Q: An arginine juts from a helix beside a patch of leucines on the target, UPF0235 protein IPK28_11850 from Devosiaceae. The binder is a nanobody, numbered sequentially rather than by an antibody scheme.

Target: MNLRVTPNAGVDRIDGVERRDDGTEVLRVRVRAVPDRGRANAAVAELLAALLGVPRTAIALTSGETSRLKTVRVQGDSEAIRKRLAPLDPGAGG

Starting binder: QVQLQESGGGLVAAGGSLRLSCAASGNIFSIYRTGWYRQAPGKERELVASIFSDGSTFYADSVKGRFTISRDNAKNTVYLAMASLKPEDTAVYYCAALFLEYPPRGRRPPPATLYWGQGTQVTVSS

Folding the sequences together gives this model.
């Protein structure tokens, strides 16, 4: 799952899926946490876990630890996860 | 814009029961998921239980069989019934709700904003 993360924002919010110019899709995410000492990454993991209904330990950052463009791996039931993401993806019907 | 208010915390003897409430107020909204979290002193905040709009639930292993999450959609209130309480359940309990903000007419998928309550203390004496 590819993310575009805005740290130090005024909200904890998932803005939706965005298709980039190269055809890849990213989930746009804002967190209040500052991008210091992994706090933003922890806040992103907590927000995604809340969205997907999985334990925070099921969310692992796989790339982009110091970048706003991140990749996470989500452990869990793939159909349940897909269902929970559908409202945020314009191609999925919402 | 949206506010969450926890209530129902307090001091209770081990083996006792409490029911926490999380009441949502503000603009008309669609609650996608509400979760109860707790944070004990010196520990990280952990998810205790959650309920999604379709009625599906999650419970942390440490509370399964003792805690029950439920929802009253008419009151925009989510409850956490806690039974067989242990001193290890002592923490500040927070509710957090993920709201879908339906945009003005048919544009983007709605953003999902996470709101937190201010917390309610639960203390379980041995």
């Amino acid at each position: 799952m590819n993310l575009r993360v805005t740290p130090n924002a005024g909200v904890d919010r998932i803005d939706g899926v965005e298709r980039r110019d190269d055809g890849t899709e990213v989930l746009r995410v804002r967190v209040r946490a500052v991008p210091d000492r992994g706090r933003a990454n922890a806040a992103v993991a907590e927000l995604l876990a809340a969205l997907l209904g999985v334990p925070r330990t099921a969310i692992a950052l796989t790339s982009g630890e110091t970048s706003r463009l991140k990749t996470v791996r989500v452990q869990g039931d793939s159909e349940a996860i897909r269902k929970r993401l559908a409202p945020l993806d314009p191609g999925a019907g919402g | 814009q949206v506010q969450l208010q926890e209530s129902g915390g307090g001091l209770v003897a081990a083996g006792g029961s409490l029911r926490l409430s999380c009441a949502a107020s503000g603009n008309i909204f669609s609650i996608y998921r509400t979760g109860w979290y707790r944070q004990a002193p010196g520990k990280e905040r952990e998810l205790v239980a959650s309920i999604f709009s379709d009625g599906s639930t999650f419970y942390a292993d440490s509370v399964k069989g003792r805690f029950t999450i439920s929802r009253d959609n008419a009151k925009n209130t989510v409850y956490l019934a806690m039974a067989s309480l242990k001193p290890e359940d002592t923490a500040v309990y927070y509710c957090a709700a993920l709201f879908l903000e339906y945009p003005p007419r048919g544009r983007r998928p709605p953003p999902a904003t996470l709101y937190w309550g201010q917390g309610t203390q639960v203390t379980v004496s041995s």

How do they meet?

A: All structures and outcomes here are computed, and none is confirmed by experiment. That arginine, target R84, meets binder Y32 in CDR1 and F52 and S56 in CDR2. Binder Y32 and L98 rest against target L51, while A112 and L114 in CDR3 form backbone hydrogen bonds with target strand residues I14 and D12.

Q: Suppose someone swaps in L98I/P110Y/P111R. Is that an upgrade for binding?

A: Yes, a predicted upgrade, and it becomes the running best. Within CDR3, I98 reaches target A50 as well as L51, Y110 only grazes the target, and R111 lies against target R13 despite their like charges. A closer hydrophobic fit at 98 may help, but no substitution is isolated.

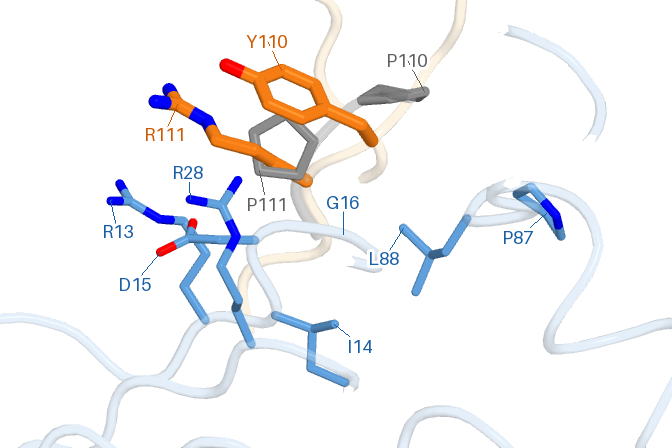
P111R and P110Y near target R13, I14 and L88, with old side chains gray, new ones orange and target residues blue. Here and below, any dashes link polar atoms that lie close in one sampled model; the description keeps to bonds found in a majority of the models.

Q: Does L100F/Y110I/L114S reduce affinity?

A: Yes, predicted affinity falls sharply, and no reliable pose emerges. Binder L114 normally covers target L47 and A50, which small, polar serine probably cannot do, though the other substitutions may contribute.

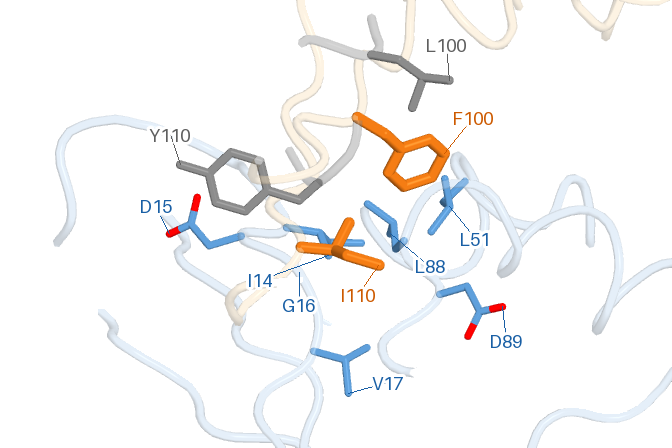
Y110I and L100F overlaid on the earlier pose, near target I14, L51 and L88.

Q: Is the F52P/S56K/L100I/R111N version a better binder than the running best?

A: No, they are predicted to be on par. CDR2 gives up contacts with target G53, K83 and R84, while binder Y32 gains target P87, perhaps compensating. Asparagine at 111 still meets target R13.

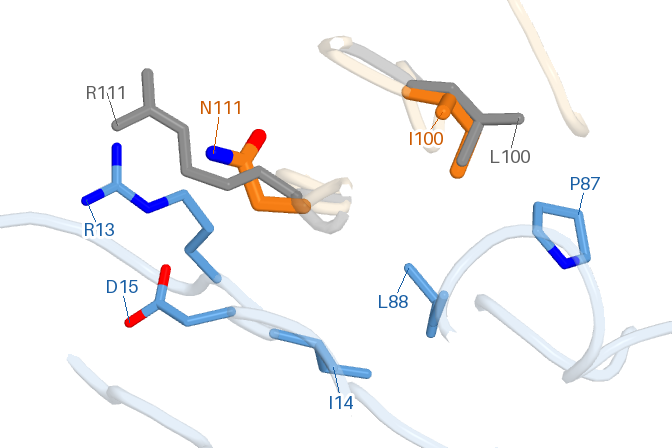
R111N and L100I near target R13, P87 and L88.

Q: Would swapping in R33W/R108F/T113K be an upgrade?

A: No, a large predicted downgrade. The two binder arginines lose their hydrogen bonds to the backbone of target A50 and D89, position 113 leaves target R13, and the nanobody shifts. No single substitution can be blamed.

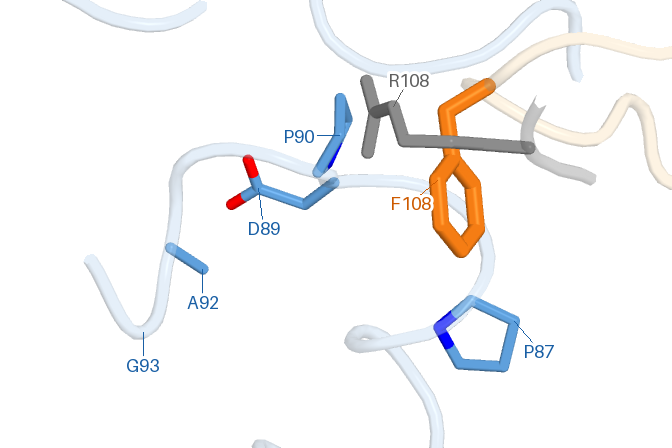
R108F near target P87, D89 and P90.

Q: Does Y32V/T113S/L114I reduce affinity?

A: Yes, greatly in the prediction, which cannot place the binder with confidence. Valine may be too short to span target L51 and R84 as Y32 does, but two CDR3 residues along the target strand change too.

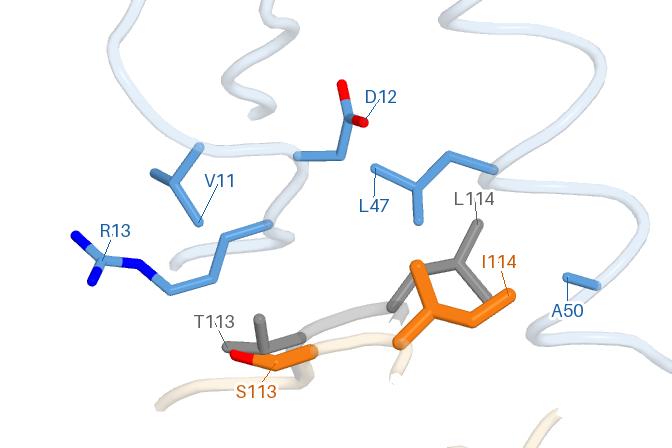
L114I and T113S near target D12, R13 and L47.

Q: Is the F99I version a better binder?

A: No, they are modelled as on par. Neither side chain at this CDR3 position keeps a lasting hold on the target.

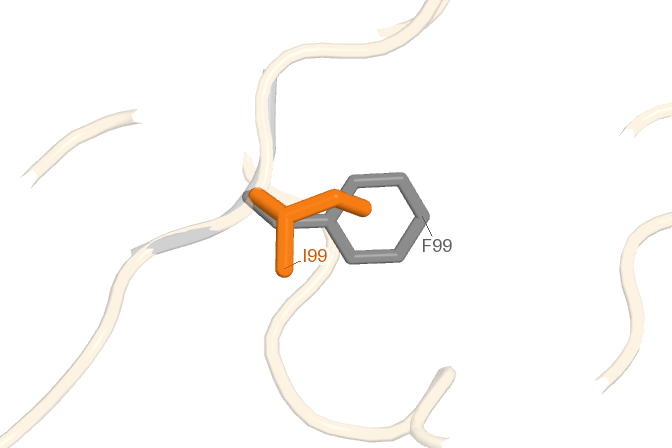
F99I, with no target residue near enough to draw.

Q: Suppose S56V goes in. Is that an upgrade?

A: Yes, a predicted upgrade, and it is carried forward. Serine's hydrogen bond to target R84 disappears and valine only brushes it, but binder D54 gains a salt bridge to R84, and binder Y32 gains target P87. Removing the hydroxyl may free the arginine for a charged partner.

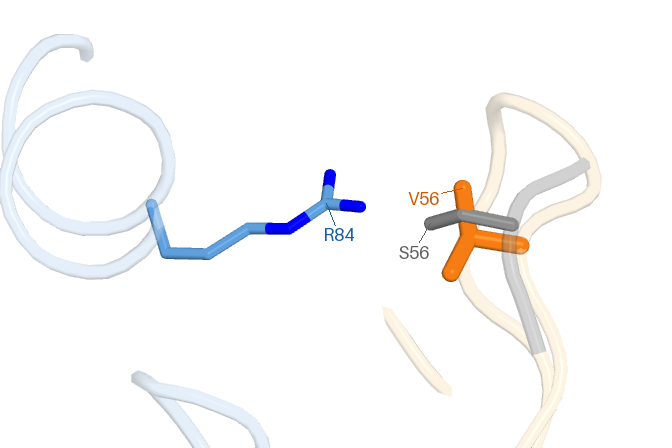
S56V beside target R84.

Q: Does Y32D/R105G/R108V reduce affinity?

A: Yes, predicted affinity drops steeply. Aspartate loses all of binder Y32's contacts with target L51, R84 and P87. The two replaced arginines have little or no contact here, so the missing ring is the likeliest cause.

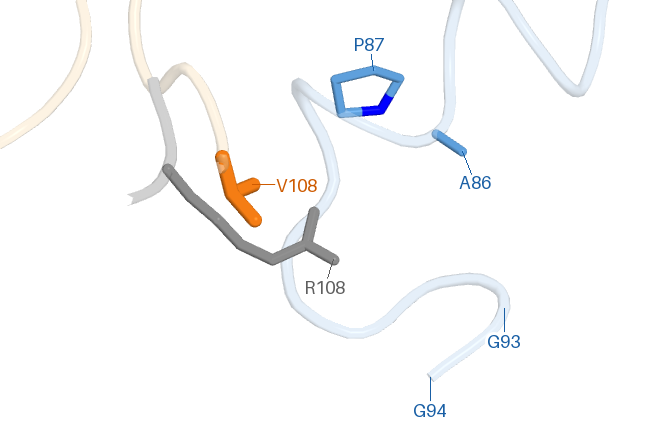
R108V near target A86, P87 and G93.

Q: Is the S30R/Y32D/F58Y version better than the running best?

A: No, it is predicted to be a far poorer binder. Binder positions 30 and 58 make no stable contact before or after, while D32 again lets go. That repetition suggests a small, charged side chain cannot replace a ring against leucine and proline.

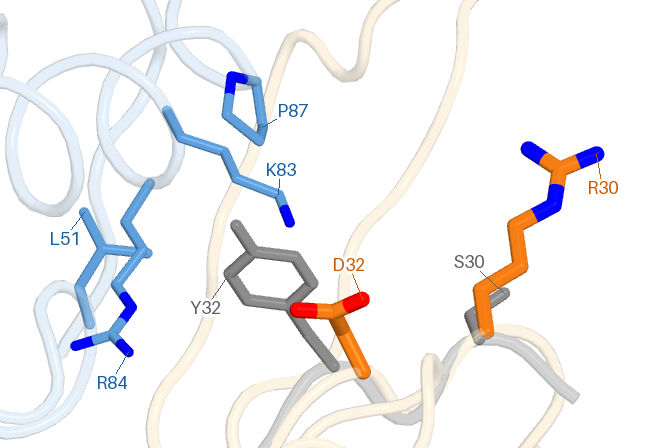
Y32D and S30R near target L51, R84 and P87.

Q: Would I98Y be an upgrade?

A: No, a severe predicted downgrade, with no dependable pose. Isoleucine fits against target A50 and L51, where a long, polar-tipped ring probably lacks room.

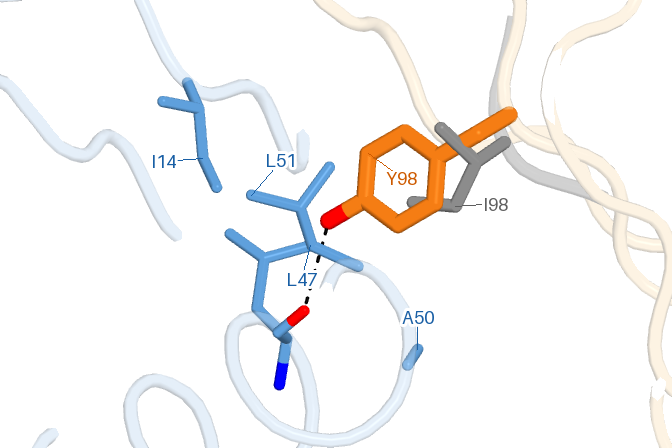
I98Y near target L47, A50 and L51.

Q: Does I98V/P109R/Y110L/L114E reduce affinity?

A: Yes, heavily in the model, and the pose moves. E114 loses the backbone bond to target D12 and the contact with L47, R109 leaves target P87, and V98 only skims target L51. Putting charges against nonpolar surfaces is a plausible cause.

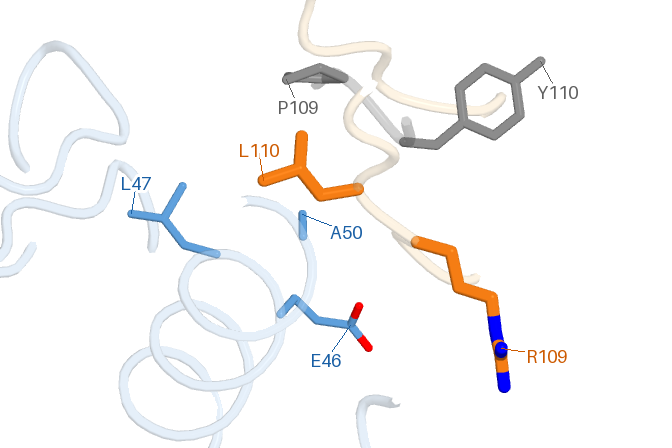
P109R and Y110L near target E46, L47 and A50, with the old binder overlaid on the new pose.

Q: Is the R33N/F58Y/F99I/Y102P version a better binder?

A: Yes, it is predicted to be better and becomes the running best. The shorter N33 keeps the hydrogen bond to target A50's backbone, and Y58 settles against target P55, a common pairing of ring and proline. I99 and P102 have no steady contact, but CDR3 readjusts, bringing L100 onto target P87 and P109 onto target G16. The credit cannot be divided.

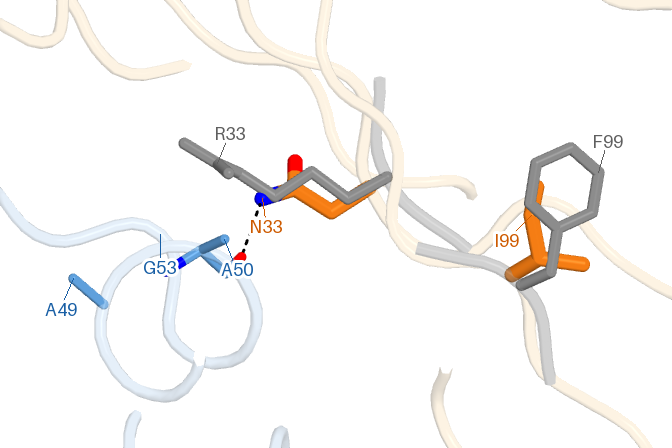
R33N and F99I, with target A49, A50 and G53.

Q: Suppose someone swaps in Y32K/F52D/I98M. Is that an upgrade?

A: No, a large predicted downgrade. K32 loses the tyrosine's contacts, and D52 forms a salt bridge to target R84 while binder D54 loses its own. M98 additionally reaches target L47, but new contacts need not mean a better fit.

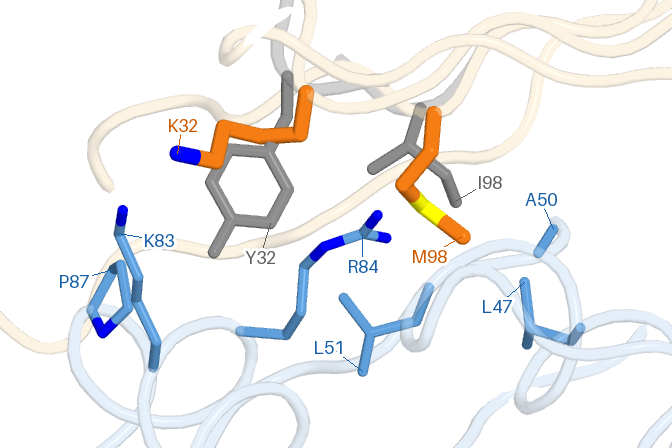
I98M and Y32K near target L47, L51 and R84.

Q: Does L114I reduce affinity?

A: No, predicted affinity stays about the same. Isoleucine keeps the backbone bond to target D12 and the hydrophobic contact with L47. This points toward Y32V or T113S as the trouble in the earlier trial containing all three.

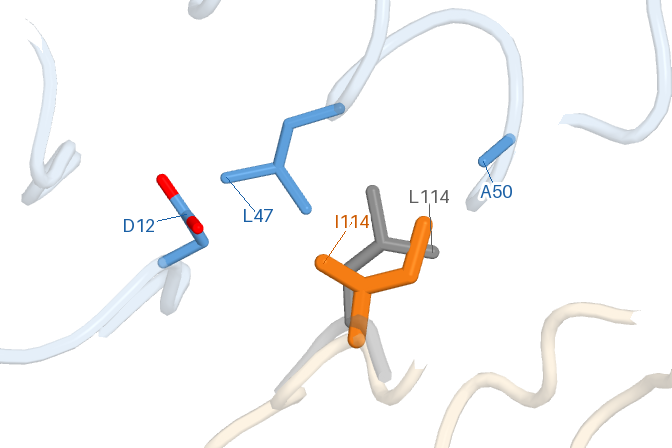
L114I near target D12, L47 and A50.

Q: Is the F52Y/I98F/R111W version better than the running best?

A: No, it is predicted to bind far more poorly. Y52 adds hydrogen bonds to the backbone of target L51, L52 and G53, F98 reaches target L47, and W111 keeps target R13 and D15. However, binder R108, L114 and W116 lose contacts with target D89, A50 and E46, respectively. Crowding at 98 would fit the I98Y result, though it is not isolated here.

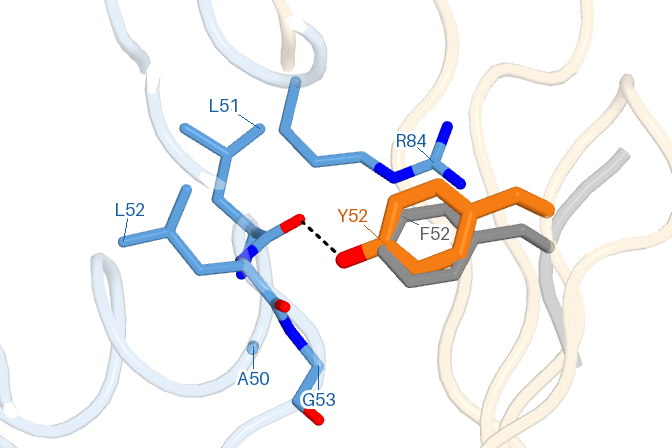
F52Y near target L51, L52, G53 and R84.

Q: Would L100M be an upgrade?

A: No, more of a wash in the prediction. Methionine touches target L88 as well as P87, but binder R108 loses its hydrogen bond to target D89, possibly cancelling the gain.

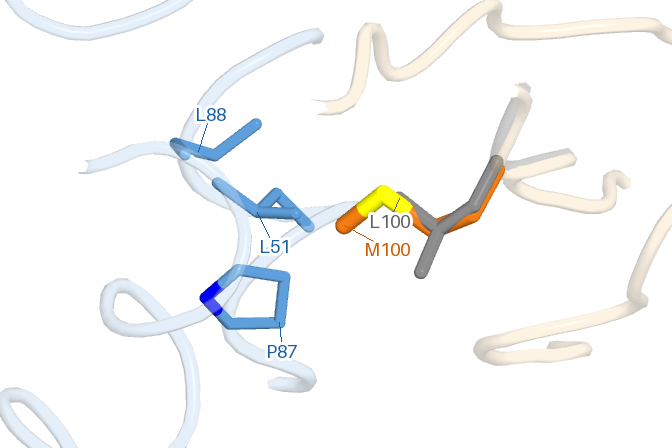
L100M near target L51, P87 and L88.

Q: Does F52G/Y110H/R111A reduce affinity?

A: No, expected affinity is about unchanged. H110 preserves the backbone bond to target P87, and A111 still meets target R13. Glycine gives up the ring's packing at 52, but binder N33 now lies against target L51 and R84, perhaps making up for it.

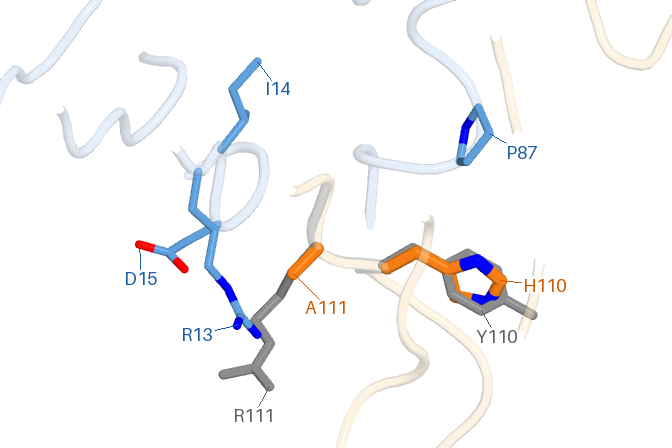
Y110H and R111A near target R13, D15 and P87.

Q: Is the I98V version a better binder?

A: No, they are computed to be on par. Valine, also branched and nonpolar, covers target A50 and L51 with one carbon fewer.

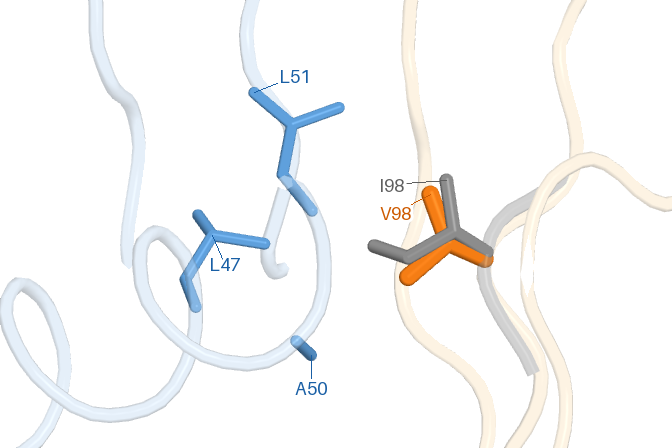
I98V near target L47, A50 and L51.

Q: Suppose Y32I goes in. Is that an upgrade?

A: No, a predicted downgrade. Isoleucine only grazes target L51, losing the packing against R84 and P87 and the hydrogen bond to R84's backbone. As this substitution stands alone, it suggests that hydrophobicity is insufficient without tyrosine's reach or hydroxyl.

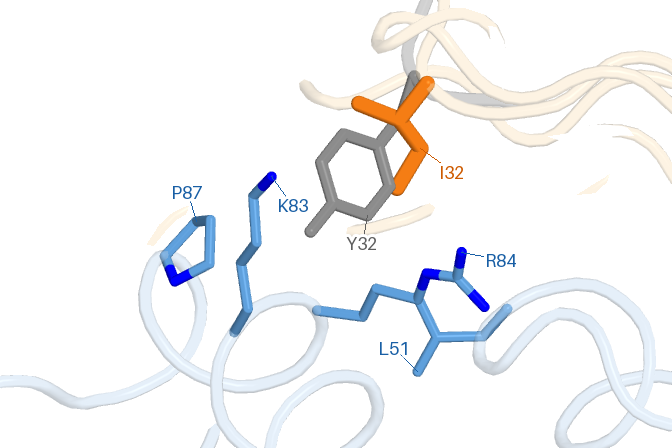
Y32I near target L51, R84 and P87.

Q: Which design is best overall?

A: The one carrying R33N/S56V/F58Y/L98I/F99I/Y102P/P110Y/P111R. It is predicted to bind far better than the start, with a confidently modelled interface.

Final binder: QVQLQESGGGLVAAGGSLRLSCAASGNIFSIYNTGWYRQAPGKERELVASIFSDGVTYYADSVKGRFTISRDNAKNTVYLAMASLKPEDTAVYYCAAIILEPPPRGRRPYRATLYWGQGTQVTVSS

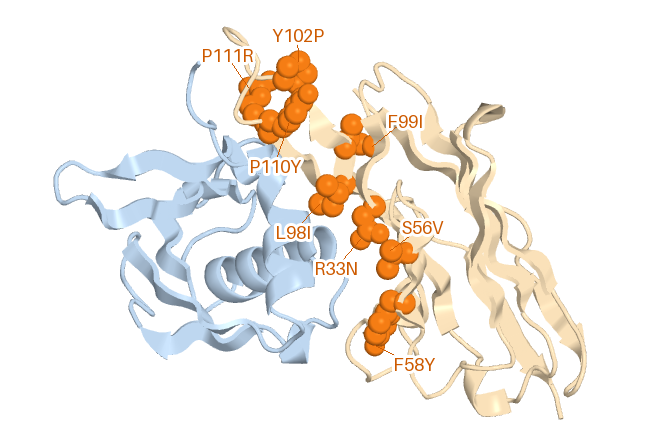
The final complex, with the target pale blue, the binder pale orange and side chains that differ from the start as orange spheres.

Q: What does this target want from a binder?

A: The predictions favor tyrosine at binder position 32, spanning target L51, R84 and P87, and a compact, branched side chain at 98, isoleucine or valine, against target A50 and L51. At 114 they favor leucine or isoleucine over target L47, with the CDR3 backbone hydrogen-bonded to target D12, I14 and P87.

In CDR2 they favor valine over serine at 56, with D54 paired to target K83 and R84. Binder N33 and Y58 suit target A50 and P55, although their benefit appears only within a group. Binder positions 52, 99, 100, 110 and 111 tolerate at least some variation.

The predictions argue against replacing binder Y32 or putting an aromatic ring at 98. Less certainly, since the evidence comes from combined substitutions, they also disfavor a polar or charged side chain at 114.